The target, a nitroreductase family protein from the TACK group of archaea: MKLRDIARNRVSAREFSREEIDLGNVLYAIDVARHAPSGANQQPWRFIIVTDPKTKKKIRARCEEAEKRFHENPPENIRRFLLEKGITWRKPFLTDAYALILVFGRKTAPYWIQSVWLSIGYLILALEEVGLASLTYTPSDTSWVHEELGVPEEYVLQTIIPVGKPKHAASVKERIPLLDIIFCGRWGSPCVGLGPQNSGGE

The starting design, a minibinder of 82 residues: SDFDYDESLLTPSAQQLLKMMLEFFGLNPDEILRALEAKGMTVDEFIDETLEGLDPDEEHTAGGVMRFAEQRLLVLIEEANQ

The site centred on the target's largely helical stretch from Glu67 to Leu82, where Phe70, Pro74, Pro75, Ile78 and Phe81 offered a nonpolar surface. The binder met it with its first, third and fourth helices, while an acidic binder loop reached the target's Arg14 and Lys173. Every structure and binding outcome described here was computed rather than measured. Each trial altered the best design so far, called the template, and was compared with it.

The first trial put lysine in place of Gln16 and leucine in place of Phe25, which compromised predicted affinity. In the binder's first helix, Gln16 had hydrogen-bonded to the backbone of target Asn73 and touched target Pro75, while Phe25 had rested against target Phe70. The variant could not be placed reliably, so neither change could be singled out.

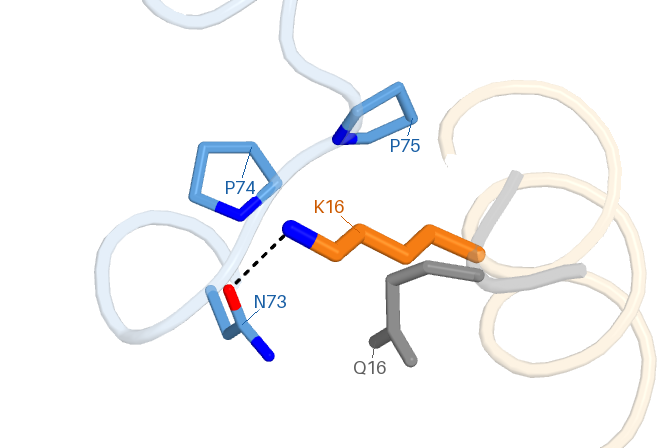
Lysine in place of binder Gln16 near target Asn73, Pro74 and Pro75, with the old side chain gray, the new one orange and target residues blue. These views use one predicted model apiece and draw its polar contacts as dashes; some don't hold up in repeat predictions, and the text doesn't count them.

The second trial concerned isoleucine in place of Leu17 and alanine in place of Glu59. The pair hurt predicted binding. Leu17, in the first helix, had touched target Pro75, and Glu59, in the loop, had formed a salt bridge with target Arg14. Alanine cannot make that bridge, but without a dependable model of the complex the cause remained open.

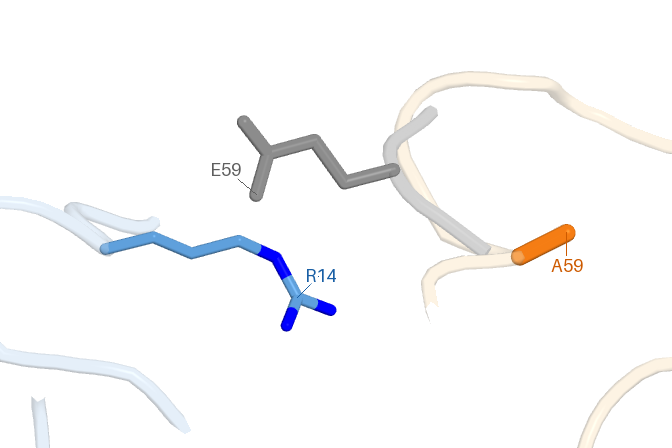
Alanine in place of binder Glu59 near target Arg14, with the variant laid onto the template's pose.

Once asparagine was introduced in place of Asp48, the modelled interaction persisted essentially unaltered. Both side chains hydrogen-bonded from the third helix to target Asn77, suggesting that this contact did not need a charge. The template kept its aspartate.

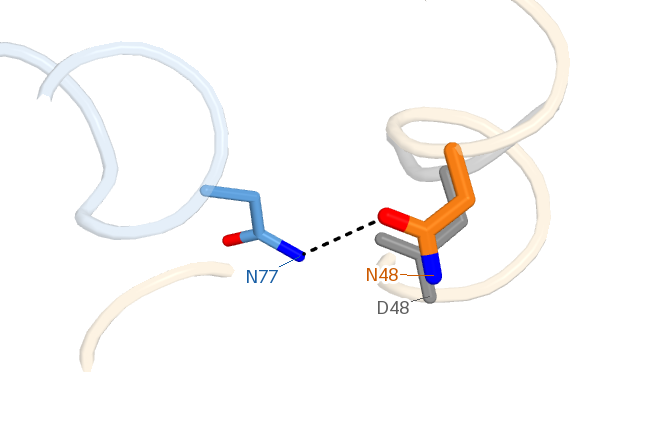
Asparagine in place of binder Asp48, beside target Asn77.

Leucine in place of Ser13, together with asparagine in place of Thr61, severely compromised predicted affinity. Ser13, in the first helix, had hydrogen-bonded to the target's Asn77 and Glu76 backbone, and Thr61, in the loop, had lain against target Lys91. Leucine has no hydroxyl for such bonds, a plausible cost, although the changes were not separated and the variant's position was uncertain.

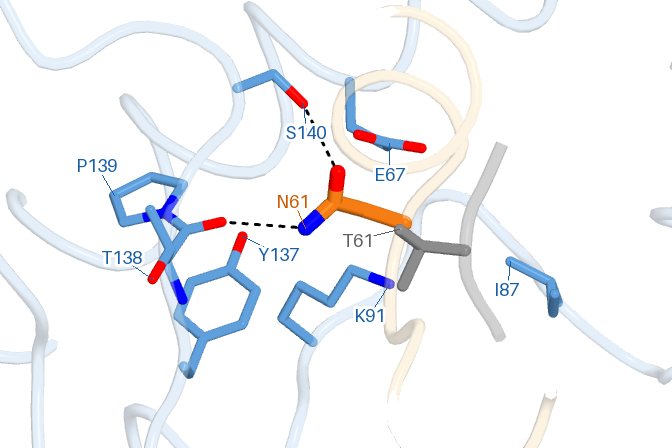
Asparagine in place of binder Thr61, among target residues including Glu67, Ile87 and Lys91.

The fifth trial brought serine in place of Glu59 and threonine in place of Val65. These hurt predicted binding, and no trustworthy arrangement of the complex emerged. Serine removed the charge that had paired with target Arg14, while threonine put a hydroxyl where the fourth helix had met the nonpolar target Ile78. Either could have been responsible.

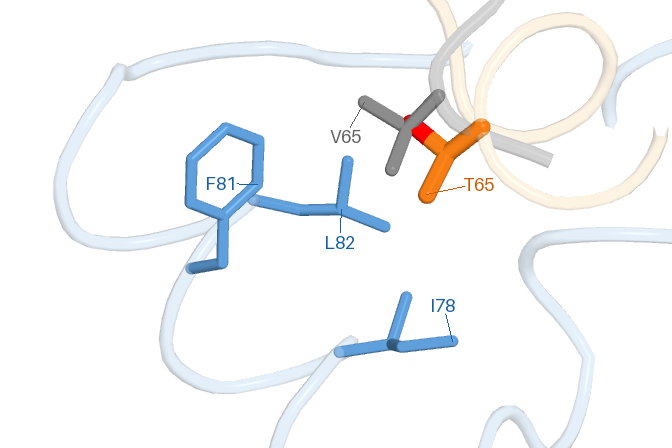
Threonine in place of binder Val65, near target Ile78, Phe81 and Leu82.

With asparagine in place of Phe25 and glutamate in place of Thr61, the modelled interaction weakened. The first change removed an aromatic neighbour of target Phe70. The second might have been expected to attract target Lys91, but the complex was too uncertain to show any such pairing.

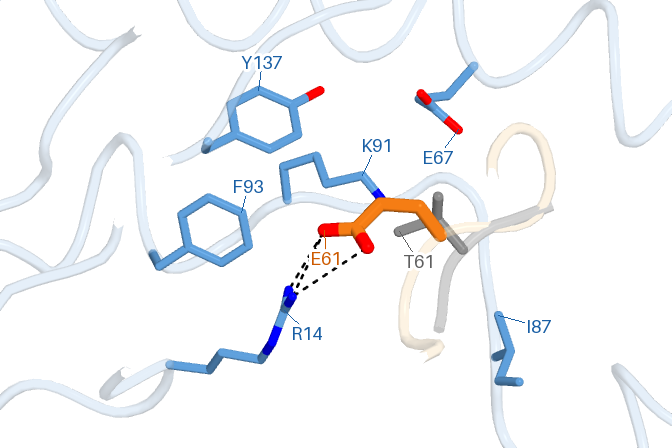
Glutamate in place of binder Thr61, among target residues including Arg14, Glu67 and Lys91.

Alanine in place of Val65, made alone, compromised predicted affinity. Valine had reached target Ile78, whereas the shorter alanine made no consistent contact with the target. This template apparently benefited from nonpolar cover over Ile78, a reading that also fitted the threonine trial.

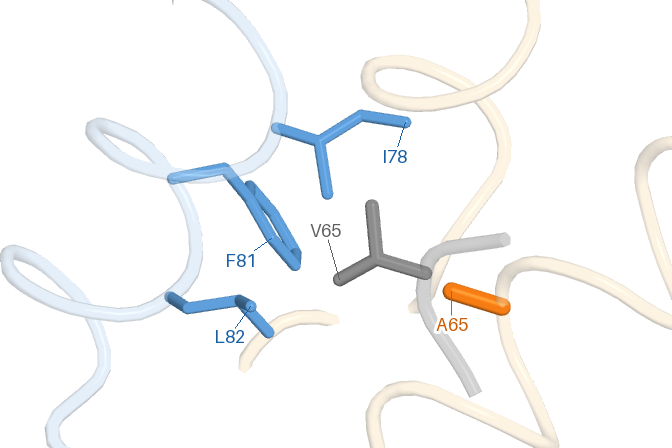
Alanine in place of binder Val65, near target Ile78, Phe81 and Leu82.

The eighth trial turned to phenylalanine in place of Leu54 and isoleucine in place of Ala62. Predicted binding hardly changed. In the loop, phenylalanine met target Phe81 as leucine had. In the fourth helix, isoleucine kept the backbone hydrogen bond to target Glu67 and the contacts with target Phe70, His71 and Leu82, adding Pro74. The binder's loop also gained contacts and lost another, with no evident net benefit, so the starting design remained the template.

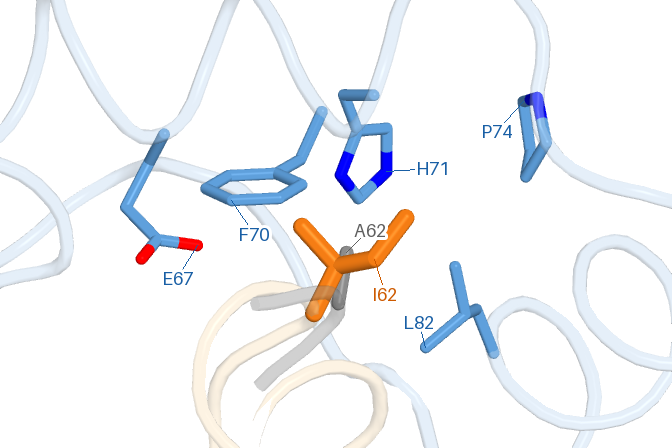
Isoleucine in place of binder Ala62, with target Glu67, Phe70, His71, Pro74 and Leu82.

Once serine stood in place of Thr61 and phenylalanine in place of Met66, the modelled interaction strengthened greatly. From the fourth helix, methionine had touched only target Phe70, but the new ring also reached Pro74, Pro75 and Ile78. A broad, rigid side chain seemed to suit this nonpolar patch, and it covered Ile78 even as binder Val65 lost that contact. Ser61 only grazed target Glu67, Ile87 and Lys91. This trial alone could not divide the credit, and both changes entered the template.

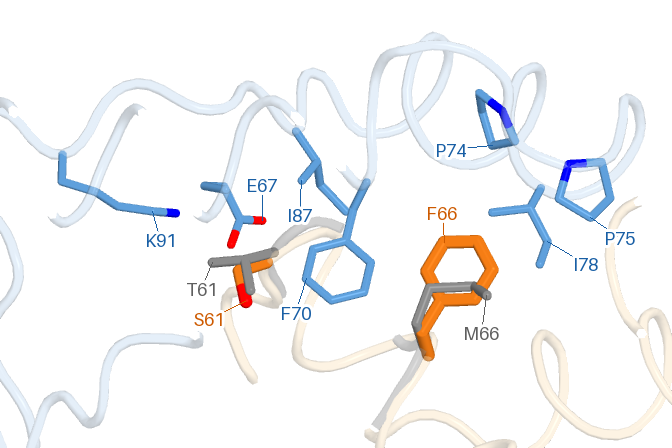
Phenylalanine in place of binder Met66 and serine in place of Thr61, with target Glu67, Phe70, Pro74, Pro75, Ile78, Ile87 and Lys91.

Isoleucine in place of Leu17, now by itself, severely compromised predicted affinity. Both isomers touched target Pro75, but binder Gln16 no longer nestled against target Asn73, and binder Phe66 lost target Pro74. A new salt bridge from binder Glu59 to target Lys91 did not compensate. Isoleucine branches close to the backbone and may have sat poorly in the helix, though the contacts did not explain so large a loss.

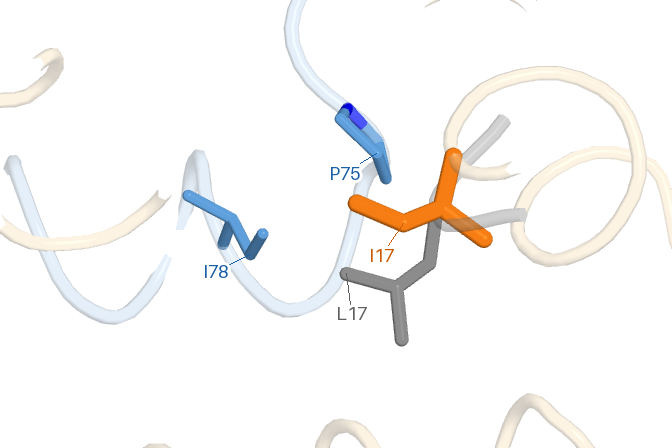
Isoleucine in place of binder Leu17, near target Pro75 and Ile78.

The eleventh trial concerned tyrosine in place of Gly63. It helped predicted binding. Glycine, near the start of the fourth helix, had offered only a backbone hydrogen bond to target Glu67. Tyrosine kept that bond and laid its side chain against target Phe70, Pro139 and Ser140, while binder Gln16 gained a further hydrogen bond to target Asn73. The ring probably filled unused space, and replacing glycine may also have steadied the helix. Tyr63 joined the template.

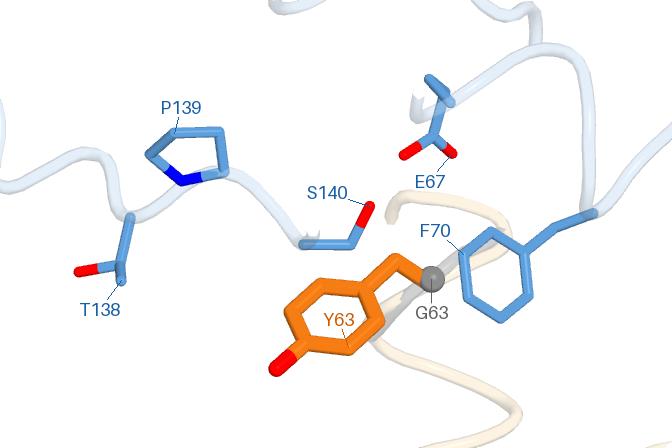
Tyrosine in place of binder Gly63, with target Glu67, Phe70, Thr138, Pro139 and Ser140.

When tyrosine was introduced in place of Phe3, the modelled interaction stayed much as it was. Neither residue, in a loop near the binder's amino terminus, made lasting contact with the target. The extra bond from binder Gln16 to target Asn73 disappeared at no evident cost, and the change was not kept.

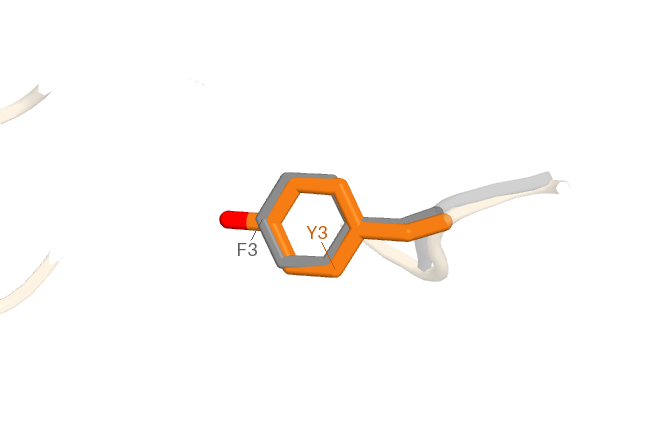
Tyrosine in place of binder Phe3, with no target residue close enough to be drawn.

Phenylalanine in place of Leu17 spared predicted affinity, leaving the template as it was. The ring met target Pro75 as leucine had. Binder Gln16 lost its extra hydrogen bond, and binder Phe66 lost target Pro74, so the latter loss alone was unlikely to explain the isoleucine result. Leucine and phenylalanine both branch farther from the backbone than isoleucine, suggesting that shape mattered here more than size.

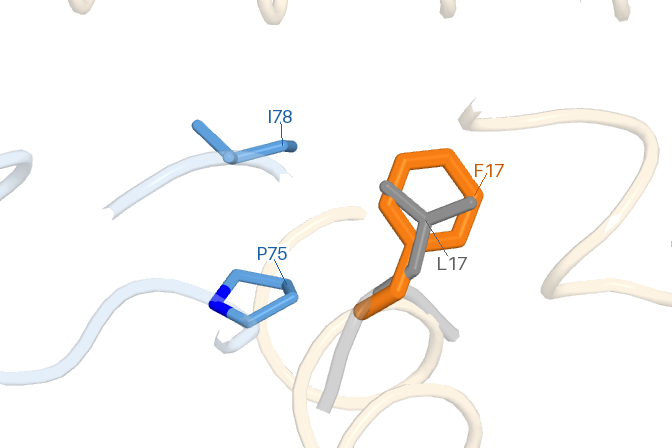
Phenylalanine in place of binder Leu17, near target Pro75 and Ile78.

Next came tyrosine in place of Ala62. It hurt predicted binding badly. Tyrosine retained alanine's contacts with target Glu67, His71 and Leu82, added Phe70, Ile87 and Thr88, and hydrogen-bonded to His71. Elsewhere binder Phe25 gained contact with target Phe70, but binder Glu23 lost a salt bridge to target Arg69, and binder Asp48 lost its bond to target Asn77. Isoleucine had been tolerated here in an earlier template, alongside another change, so the larger ring may have exceeded the available room and shifted the binder.

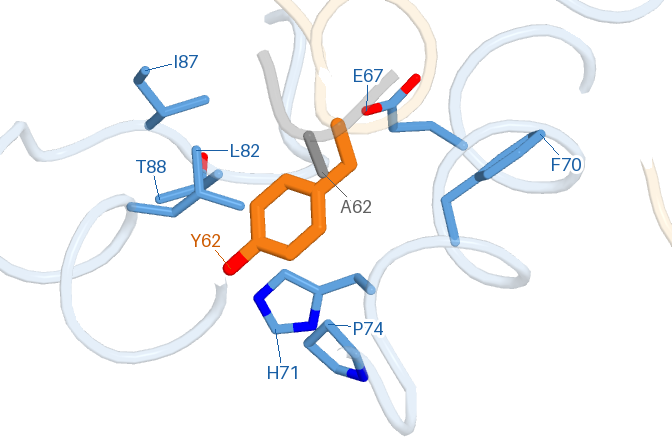
Tyrosine in place of binder Ala62, among target residues including Glu67, Phe70, His71, Leu82, Ile87 and Thr88.

Once methionine was restored in place of Phe66, the modelled interaction weakened. The side chain kept target Phe70 but gave up Pro74, Pro75 and Ile78, and the bridge from binder Glu23 to target Arg69 was lost. Renewed contacts by binder Leu51, Ala62 and Val65 did not make up the difference. This reversal isolated Phe66 as a contributor, while the share of Ser61 remained unknown.

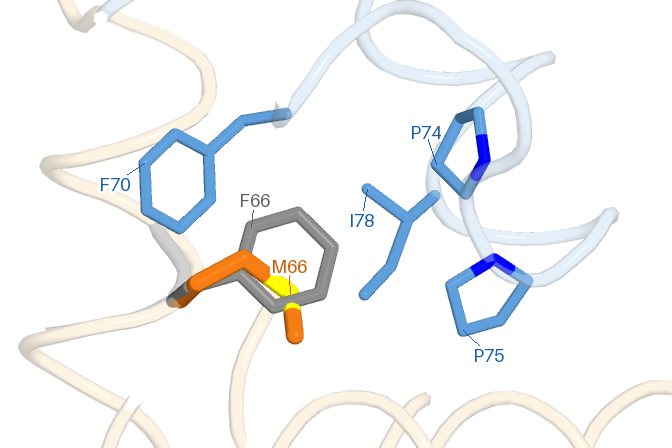
Methionine in place of binder Phe66, with target Phe70, Pro74, Pro75 and Ile78.

The best design carried serine in place of Thr61, tyrosine in place of Gly63 and phenylalanine in place of Met66. Its interface was modelled with confidence, and its predicted binding was far better than that of the starting design.

Its sequence: SDFDYDESLLTPSAQQLLKMMLEFFGLNPDEILRALEAKGMTVDEFIDETLEGLDPDEEHSAYGVFRFAEQRLLVLIEEANQ

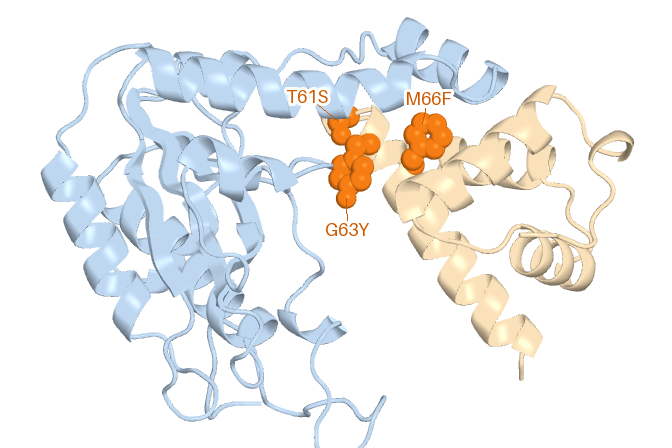
The whole final complex, with the target pale blue, the binder pale orange and the side chains that differ from the start as orange spheres.

The predictions favored a binder with aromatic side chains on its fourth helix: phenylalanine at position 66 across target Phe70, Pro74, Pro75 and Ile78, and tyrosine at 63 reaching target Pro139 and Ser140. The backbone at binder positions 62 and 63 bonded to target Glu67. Leucine or phenylalanine served at binder position 17 against target Pro75, and aspartate or asparagine at 48 against target Asn77. Keeping the binder's hydrogen-bonding Ser13 and Gln16, aromatic Phe25 and acidic Glu59 also appeared prudent, although each was changed only as part of a pair. The predictions disfavored isoleucine at 17, tyrosine at 62 despite its added contacts, and, at least in the starting design, trimming Val65 to alanine.